An aspartate flanked by a leucine and a methionine stands out on the surface of this target, a bacterial DUF493 domain-containing protein. It sits in a loop beside two helical stretches that mix hydrophobic and charged side chains.

Target sequence: MYQNKRTKDFYSRFLENLKFSQSWPGPYMFKFILKGNDIQTNRLKLLFLDMNPVFSIKKSSNNRFLSLSIKVTMNSPEEVITIYKQVSKFKGVITL

The binder is an antibody Fv, which starts as: VH: EVQLVESGGGLVQPGGSLRLSCAASGFTISGRSMNWVRQAPGKGLEWVGQIRRQTTDATTHYAESVKGRFTISRDDSKNSLYLQMNSLKTEDTAVYYCARVPLFSPFLLDYWGQGTTVTVSS VL: DIVMTQTPLSLSVTPGQPASISCKSSQSVEDSDGFTFLNWVLQKPGQSPQRLIYEVSNRSSGVPDRFSGSGSGTDFTLKISRVEAEDVGVYYCMQVLQGYTFGQGTKLEIK

Co-folded model of the target and the binder:
Amino acid sequence: MYQNKRTKDFYSRFLENLKFSQSWPGPYMFKFILKGNDIQTNRLKLLFLDMNPVFSIKKSSNNRFLSLSIKVTMNSPEEVITIYKQVSKFKGVITL
Amino acid sequence: EVQLVESGGGLVQPGGSLRLSCAASGFTISGRSMNWVRQAPGKGLEWVGQIRRQTTDATTHYAESVKGRFTISRDDSKNSLYLQMNSLKTEDTAVYYCARVPLFSPFLLDYWGQGTTVTVSS
Amino acid sequence: DIVMTQTPLSLSVTPGQPASISCKSSQSVEDSDGFTFLNWVLQKPGQSPQRLIYEVSNRSSGVPDRFSGSGSGTDFTLKISRVEAEDVGVYYCMQVLQGYTFGQGTKLEIK
Repeated sequence: MYQNKRTKDFYSRFLENLKFSQSWPGPYMFKFILKGNDIQTNRLKLLFLDMNPVFSIKKSSNNRFLSLSIKVTMNSPEEVITIYKQVSKFKGVITL
Repeated sequence: EVQLVESGGGLVQPGGSLRLSCAASGFTISGRSMNWVRQAPGKGLEWVGQIRRQTTDATTHYAESVKGRFTISRDDSKNSLYLQMNSLKTEDTAVYYCARVPLFSPFLLDYWGQGTTVTVSS
Repeated sequence: DIVMTQTPLSLSVTPGQPASISCKSSQSVEDSDGFTFLNWVLQKPGQSPQRLIYEVSNRSSGVPDRFSGSGSGTDFTLKISRVEAEDVGVYYCMQVLQGYTFGQGTKLEIK
């Protein structure tokens, strides 16, 4: 619920970049990094299930990190931003 | 201010037809799966059907009790959801709600309209 | 078809006391990836239904932490740790694995 000016400026610039990077609706890949044995992978996958997602999981060589890639067709760049804002509330998830 | 406003309910004889509308405001329905849920007088909630997001081919799914008689459609340019009800039965008497699937919680119906009443009676 | 059975169908509680509602499904509501498609919905008197809990135990936005959900397989529970007057209404469990199916509802009243 709390936001500062720097966070709002970041998302505004991010939205502009998304608008120029591709057409919408269009394919988009979310990529998340989970540290150590923090297992929120299923929780994140759950949130995308209505979007006909394609999942890909990779583990680091020492299993310290897990990379979850989620390909979905997104209706708009604003929807991408909304998802990033919601994921930012998850503990132990790094957004790439 | 997310709002869903259903309309088109009324009194109809068995075998008749009605078309319900659901107008959305405060968000765009494009990119959302949308549902119809009904509640018979004094009874619990019953799911009627769903239309999936446009980007998942807008496929429709129905409860067995209405399959073949009801059709869900959407018009994303008018930000509206529709329920065409044919071959109506007295069992179809209910308040009909439209309900939204949130962008990021596909199992939840996060906003519901106020409902529109359909009465099927001789 | 997955049948959802709630008990009790009616519950009368003194304010400040706990409440517990059981929901059983006729078959597992878990998918092959381990997701459990079980939600709870509240309908307050004279109002449309509103979101409460999704995927067994996750509180929807704006839901007080006195509400908690638990369970697995076919057996699920909604608990209210301290019932308040605003909690009056009918509570429905629902599965969303195969279409959507609601339980019969549990009417919560204040004594």

Numbering runs sequentially along each chain, and antibody residues are marked heavy or light. All structures and binding outcomes here come from computation, and none from measurement. Each mutant is built on and compared with the template, the best design so far.

## Mutant 1

Heavy Phe104, in CDR-H3, rests against target Leu47, Phe48, Ile83, Gln86 and Val87. What does heavy Phe104Ser do?

Result: Predicted affinity is lower, and the template stays. No reliable complex emerges, but serine is probably too small and polar to cover this largely hydrophobic patch.

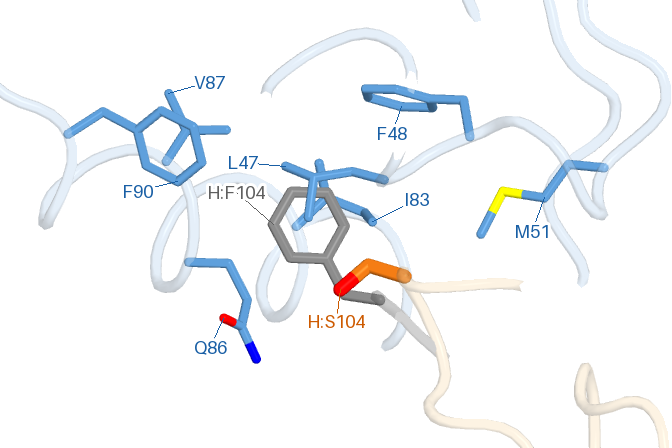
Heavy Phe104Ser, with the old side chain gray, the new one orange, and target residues including Leu47, Ile83 and Gln86 blue. The close-ups each come from a single predicted structure, whose polar contacts are dashed; the discussion ignores those that don't recur across predictions.

## Mutant 2

Heavy Gly31, in CDR-H1, only grazes target Asn75 and Glu79. How does heavy Gly31Asp fare?

Result: It outperforms in silico and becomes the template. The aspartate lies against Asn75, heavy Thr55 gains a hydrogen bond to that residue, heavy Thr56 trades contact with Asn52 for a hydrogen bond to the Asp50 backbone, and light Tyr54 reaches Leu47. These gains apparently outweigh a like charge near Glu79 and the loss of its salt bridge with heavy Arg53.

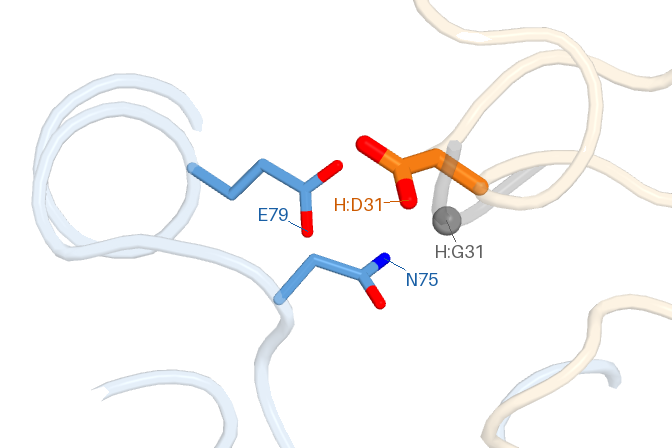
Heavy Gly31Asp beside target Asn75 and Glu79.

## Mutant 3

Heavy Ser33 hydrogen-bonds to target Asp50, heavy Pro106 contacts Leu46, Leu47, Leu49 and Asp50, and light Tyr54, in the framework, meets Leu46 and Leu47. What follows from heavy Ser33Asn/Pro106Gln with light Tyr54Trp?

Result: The set is expected to reduce affinity greatly and is dropped. Its binding geometry is uncertain. A polar glutamine may suit the leucines poorly, though the three changes cannot be separated.

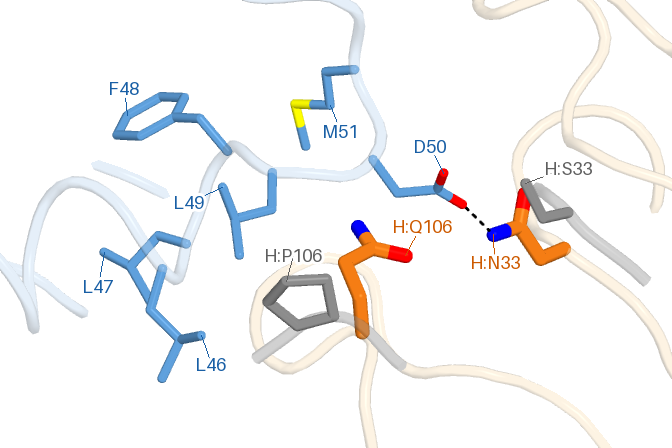
Heavy Ser33Asn/Pro106Gln along target Leu46 through Met51.

## Mutant 4

Heavy Thr56, in CDR-H2, hydrogen-bonds to the backbone of target Asp50. In CDR-H3, heavy Val101 brushes Asp50 and heavy Phe107 leans on Leu49. What is the effect of heavy Thr56Ala/Val101His/Phe107Arg?

Result: Predicted affinity is higher, and all three changes enter the template. Heavy Arg107 keeps the Leu49 contact and adds a salt bridge to Asp50, heavy Ala56 sits against Met51, and heavy His101 has no steady partner.

Elsewhere, heavy Arg52 settles against Asp50, heavy Arg53 regains its bridge to Glu79, and heavy Ser30 gains a backbone hydrogen bond to Asn75. Hydrogen bonds from heavy Ser33 to Asp50 and heavy Arg53 to Thr73 disappear, as does heavy Asp31's contact with Asn75. The new arginine plausibly helps, offering a hydrocarbon stem to a leucine and a positive tip to the adjacent acid, but no mutant isolates it.

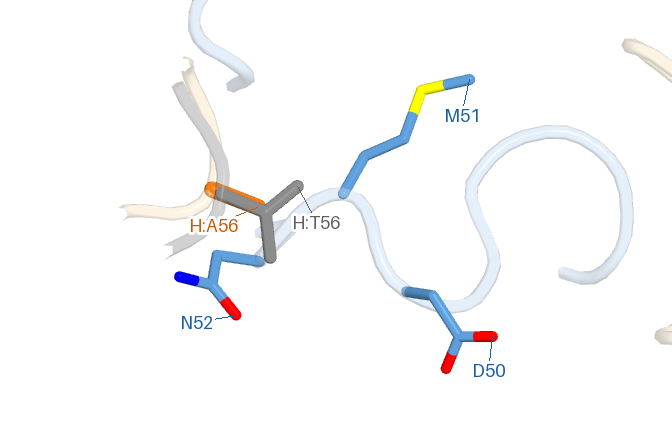
Heavy Thr56Ala near target Asp50, Met51 and Asn52.

## Mutant 5

Light Asp33, in CDR-L1, forms a salt bridge with target Lys45 and a backbone hydrogen bond with Asn42. Heavy Leu103 skims Leu47, Met51 and Thr82, and light Glu55 skims Leu46. How does heavy Leu103Gly with light Asp33Leu/Glu55Phe compare?

Result: It is far inferior by the score and is set aside. There is no dependable structure to inspect. Removing the charge that faces Lys45 could contribute, as could loosening CDR-H3 with glycine.

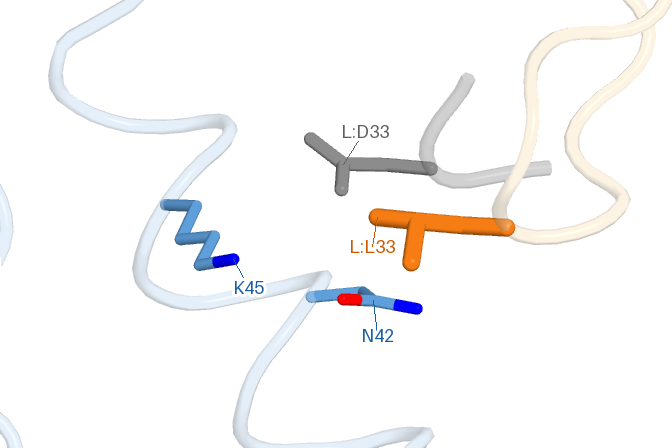
Light Asp33Leu, overlaid on the template's pose, with target Asn42 and Lys45.

## Mutant 6

Heavy Gln54, in CDR-H2, has no lasting contact with the target. Does heavy Gln54Lys matter?

Result: The change is predicted to be harmful and is not kept. Lysine finds no steady partner either. Other contacts shift both ways: heavy Ser30 loses its bond to target Asn75, for example, while heavy Asp31 gains contact there. These shifts do not clearly explain the outcome.

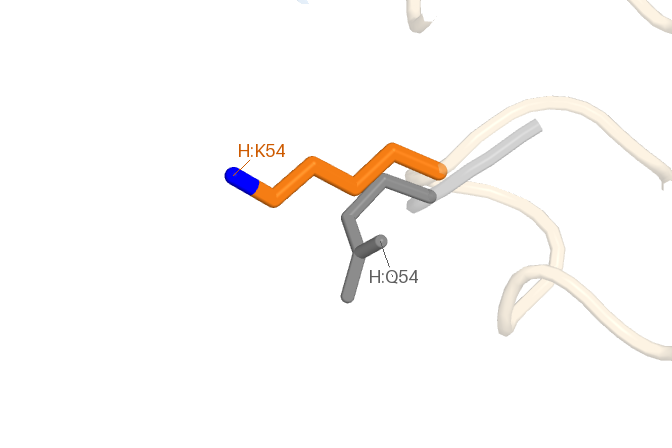
Heavy Gln54Lys, with no target residue near enough to draw.

## Mutant 7

Heavy Arg52, in CDR-H2, lies against target Asp50 and forms a salt bridge with it. What happens with heavy Arg52Lys?

Result: The mutant underperforms in silico, so arginine stays. Lysine scarcely reaches Asp50, suggesting that arginine's length and flat guanidinium group matter beyond its charge.

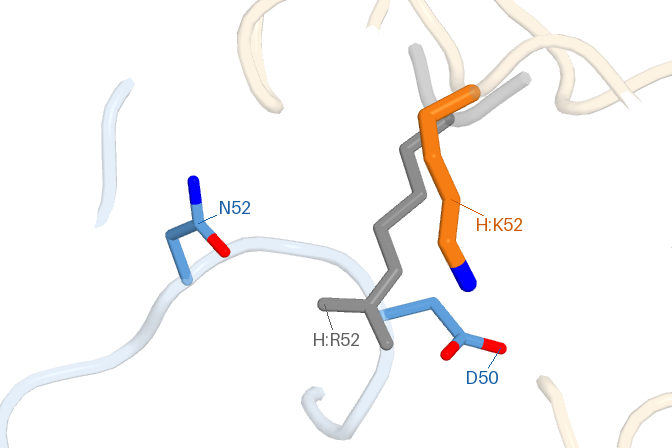
Heavy Arg52Lys with target Asp50 and Asn52.

## Mutant 8

Heavy Arg53 contacts target Met51 and pairs with Glu79, light Asp33 engages Asn42 and Lys45, and light Phe37 covers Leu46 and Leu49. What comes of heavy Arg53Pro with light Asp33Thr/Phe37Ile?

Result: Predicted affinity is much lower, and the template holds. The antibody cannot be placed with confidence. Removing two salt-bridging side chains is a likely cost, and proline may also distort CDR-H2.

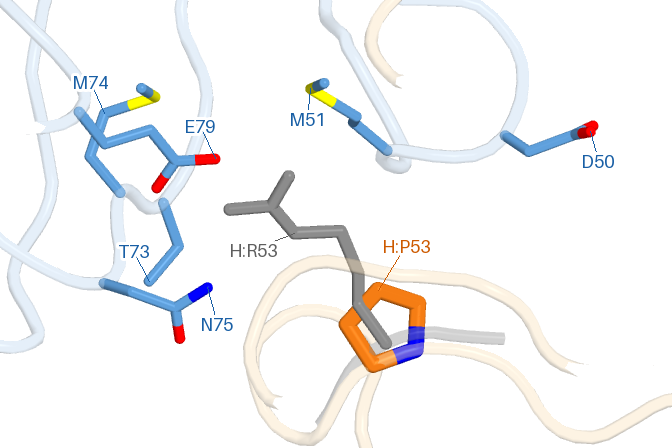
Heavy Arg53Pro, overlaid on the template's pose, near target Met51, Thr73 and Glu79.

## Mutant 9

Heavy Arg53 spans target Met51 and Glu79, while heavy Asp57 and light Glu55 only graze Asn52 and Leu46, respectively. How does heavy Arg53Val/Asp57Thr with light Glu55Phe perform?

Result: It underperforms by a wide margin in silico and is discarded. No trustworthy pose is available, but valine cannot pair with Glu79, which may account for part of the drop.

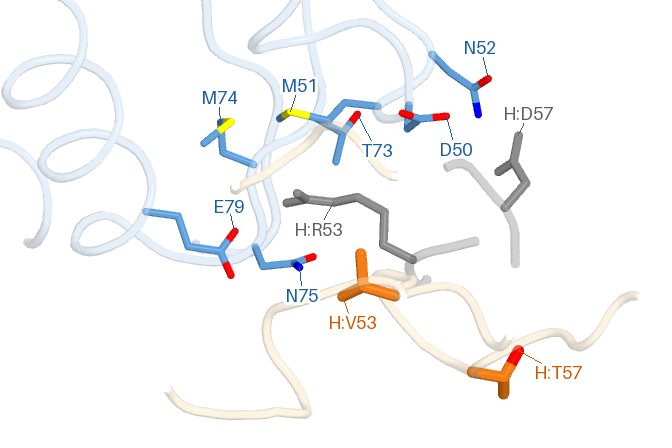
Heavy Arg53Val/Asp57Thr facing target Met51, Asn52 and Glu79.

## Mutant 10

Heavy Asp31 lies near the like charge of target Glu79. Heavy Thr55 touches Pro25 and Thr73, hydrogen-bonding to the latter's backbone, and light Phe35 rests on Asn42 and Leu46. What does heavy Asp31Leu/Thr55Leu with light Phe35Ala do?

Result: The combination is predicted to be very harmful and is left behind. Its contacts are unresolved. Any relief of repulsion may be outweighed by losing a hydroxyl and an aromatic ring.

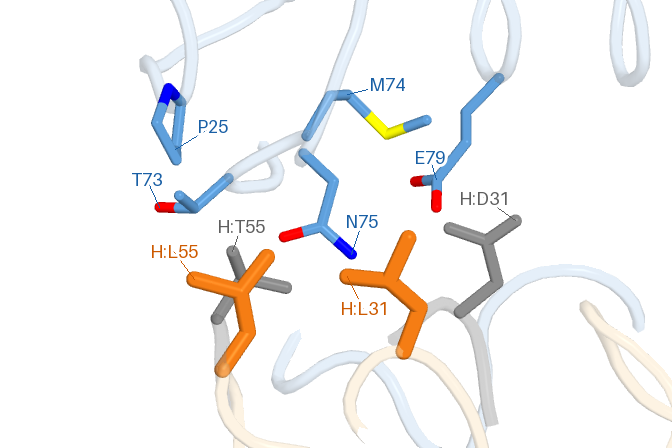
Heavy Asp31Leu/Thr55Leu near target Pro25, Thr73, Asn75 and Glu79.

## Mutant 11

Heavy Pro106, in CDR-H3, presses against target Leu46. What is the effect of heavy Pro106Ala?

Result: This change is expected to reduce affinity, and proline stays. Alanine makes no steady contact, so the ring probably supplies useful hydrophobic surface and may also shape the loop.

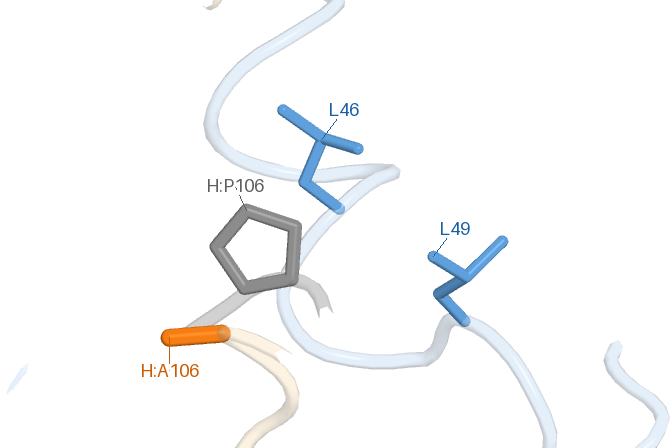
Heavy Pro106Ala beside target Leu46 and Leu49.

## Mutant 12

Heavy Arg52 pairs with target Asp50, and light Asp33 with Lys45. Heavy Phe104 nestles among Leu47, Thr82, Ile83 and Gln86. How does heavy Arg52Asn/Phe104Gln with light Asp33Tyr fare?

Result: By the score it is far inferior, and it is rejected. No convincing complex forms in the model. The outcome fits the earlier single changes at heavy positions 52 and 104, though each change's share is unknown.

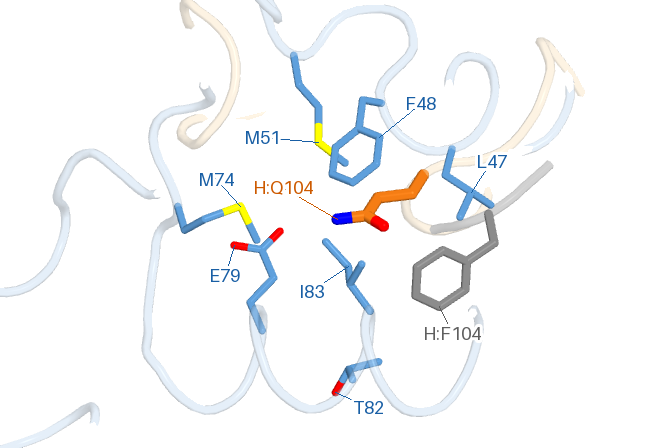
Heavy Phe104Gln, overlaid on the template's pose, among target Leu47, Thr82 and Ile83.

## Mutant 13

Heavy Asp57 brushes target Asn52, light Asp33 bonds to Asn42 and Lys45, and light Phe37 meets Leu46 and Leu49. What follows from heavy Asp57Ser with light Asp33His/Phe37Ile?

Result: Predicted affinity is far lower, leaving the template unchanged. Light His33 only skims Asn42 and Lys45, and neither light Ile37 nor heavy Ser57 holds a contact. Heavy Arg107 loses Leu49, and heavy Phe104 exchanges Gln86 for Met51. The missing salt bridge and thinner cover over the leucines are plausible causes.

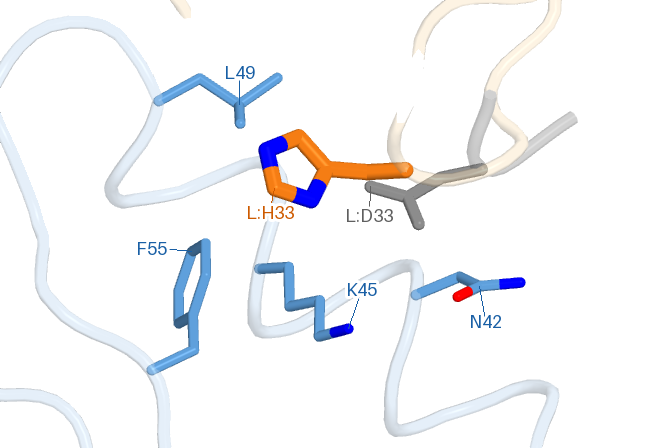
Light Asp33His near target Asn42, Lys45 and Leu49.

## Mutant 14

Heavy Arg53 and heavy Ala56 both touch target Met51, the arginine also pairing with Glu79, while heavy Phe104 occupies the patch around Leu47 and Ile83. What happens with heavy Arg53Asn/Ala56Ser/Phe104Tyr?

Result: The mutant underperforms severely in silico and is not adopted. Its placement is unreliable. Asparagine lacks the charge for Glu79, and tyrosine's hydroxyl may fit the patch poorly, but neither is tested alone.

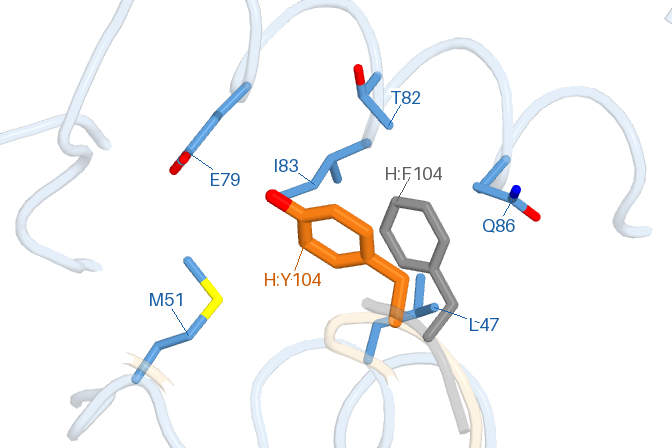
Heavy Phe104Tyr among target Leu47, Thr82, Ile83 and Gln86.

## Mutant 15

Heavy Ser33, in CDR-H1, now only grazes target Asp50. Light Glu30 in CDR-L1 and light Gly99 in CDR-L3 have no steady target contact. How does heavy Ser33Thr with light Glu30Val/Gly99Leu compare?

Result: The set is expected to enhance affinity and becomes the template. The new side chains add no contacts themselves. However, light Glu55 gains a salt bridge to target Arg43, light Phe35 also reaches Arg43, and light Asp33 settles against Asn42. The benefit may be indirect, through the positioning of the light-chain loops, and cannot be assigned to one change.

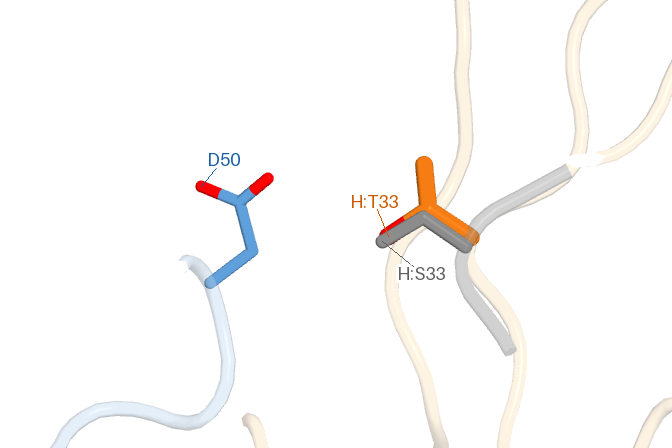
Heavy Ser33Thr beside target Asp50.

## Mutant 16

Heavy Arg53 engages target Met51 and Glu79, heavy Thr55 touches Thr73 and Asn75, and light Phe35 covers Asn42, Arg43 and Leu46. What does heavy Arg53Ser/Thr55Asn with light Phe35Tyr do?

Result: These changes are predicted to be strongly harmful and are dropped. No clear pose is found. As with every replacement of heavy Arg53, losing the partner for Glu79 is a possible cause, confounded by the accompanying changes.

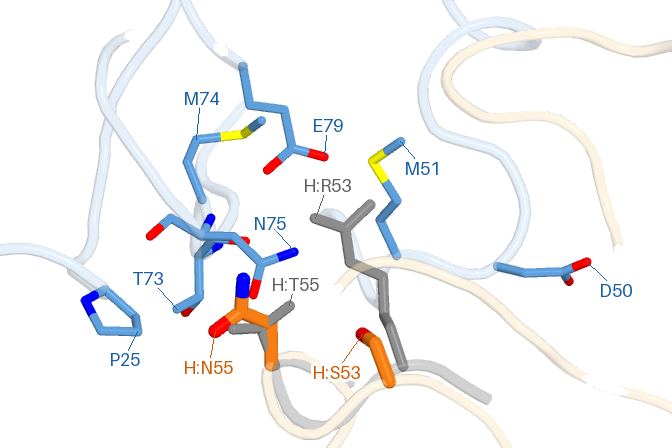
Heavy Arg53Ser/Thr55Asn, overlaid on the template's pose, near target Met51, Thr73, Asn75 and Glu79.

## Mutant 17

Heavy Arg52 still lies against target Asp50 and pairs with its charge. How does heavy Arg52Lys fare on the current template?

Result: Predicted affinity is much lower, and arginine is retained. This time lysine keeps the salt bridge, while light Asp33 loses its packing against Asn42 and light Glu55 its bridge to Arg43. Both lysine mutants lack arginine's close packing against Asp50, suggesting that charge alone is insufficient.

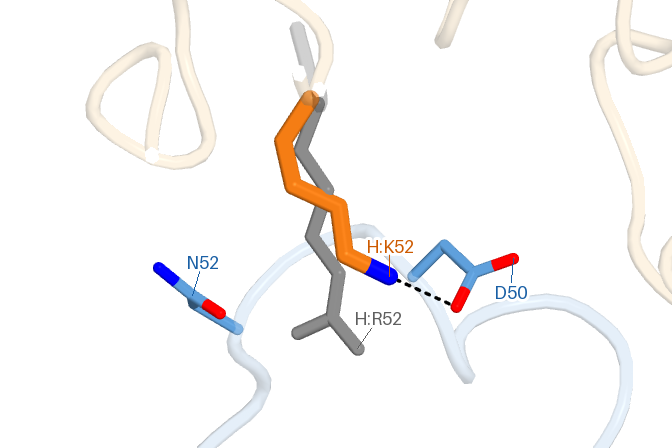
Heavy Arg52Lys next to target Asp50 and Asn52.

## Mutant 18

Heavy His101 brushes target Asp50, heavy Pro106 meets Leu46, and light Phe35 lies over Asn42, Arg43 and Leu46. What comes of heavy His101Ser/Pro106Ala with light Phe35Asn?

Result: The mutant is far inferior by the score, and the template stands. Its contacts cannot be read reliably, but removing two rings from around Leu46 probably contributes, consistent with heavy Pro106Ala alone.

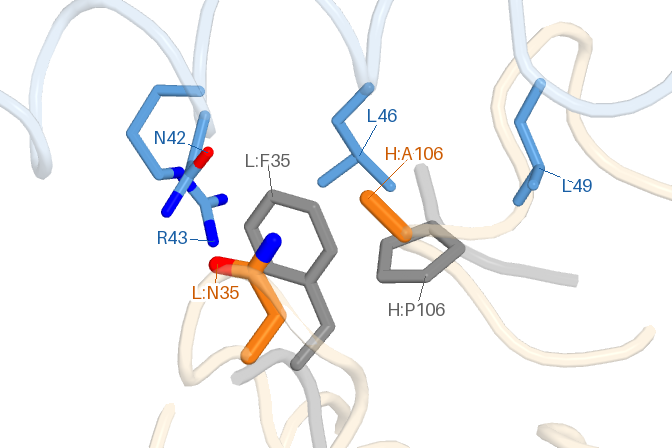
Light Phe35Asn and heavy Pro106Ala, overlaid on the template's pose, with target Asn42, Arg43, Leu46 and Leu49.

## The final design

Mutant 15 is the best overall, far superior to the start by the score and with a confidently predicted interface. It carries heavy Gly31Asp/Ser33Thr/Thr56Ala/Val101His/Phe107Arg and light Glu30Val/Gly99Leu.

Final sequence: VH: EVQLVESGGGLVQPGGSLRLSCAASGFTISDRTMNWVRQAPGKGLEWVGQIRRQTADATTHYAESVKGRFTISRDDSKNSLYLQMNSLKTEDTAVYYCARHPLFSPRLLDYWGQGTTVTVSS VL: DIVMTQTPLSLSVTPGQPASISCKSSQSVVDSDGFTFLNWVLQKPGQSPQRLIYEVSNRSSGVPDRFSGSGSGTDFTLKISRVEAEDVGVYYCMQVLQLYTFGQGTKLEIK

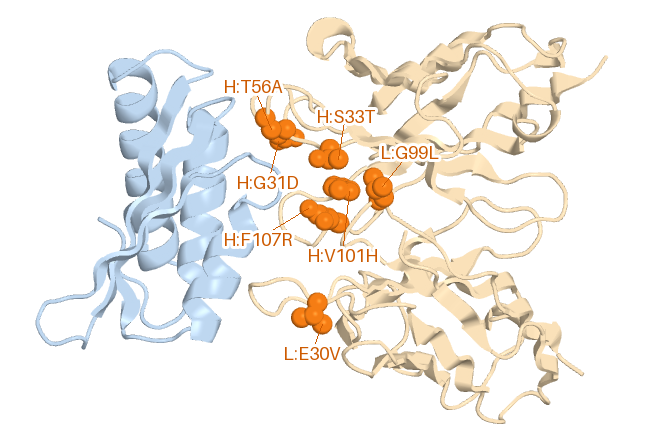
The whole final complex, with the target pale blue, the binder pale orange and side chains that differ from the start as orange spheres.

## What this target wants

The predictions favor arginines facing the target's acids: heavy Arg52 and Arg107 at Asp50, and heavy Arg53 at Glu79. They also favor hydrophobic rings, with heavy Phe104 against Leu47 and Ile83, heavy Pro106 and light Phe35 against Leu46, and light Phe37 against Leu49. Acidic light Asp33 and Glu55 complement target Lys45 and Arg43, while small heavy Thr55 and Ala56 fit beside Thr73 and Met51.

Support is most direct for heavy Arg52, Phe104 and Pro106, each changed alone; the rest relies on modelled contacts and combined changes. The predictions argue against lysine at heavy positions 52 and 54, against small or polar replacements for the rings, and against removing salt-bridge partners. They leave room for change at positions with little direct contact, provided the central charges and rings stay in place.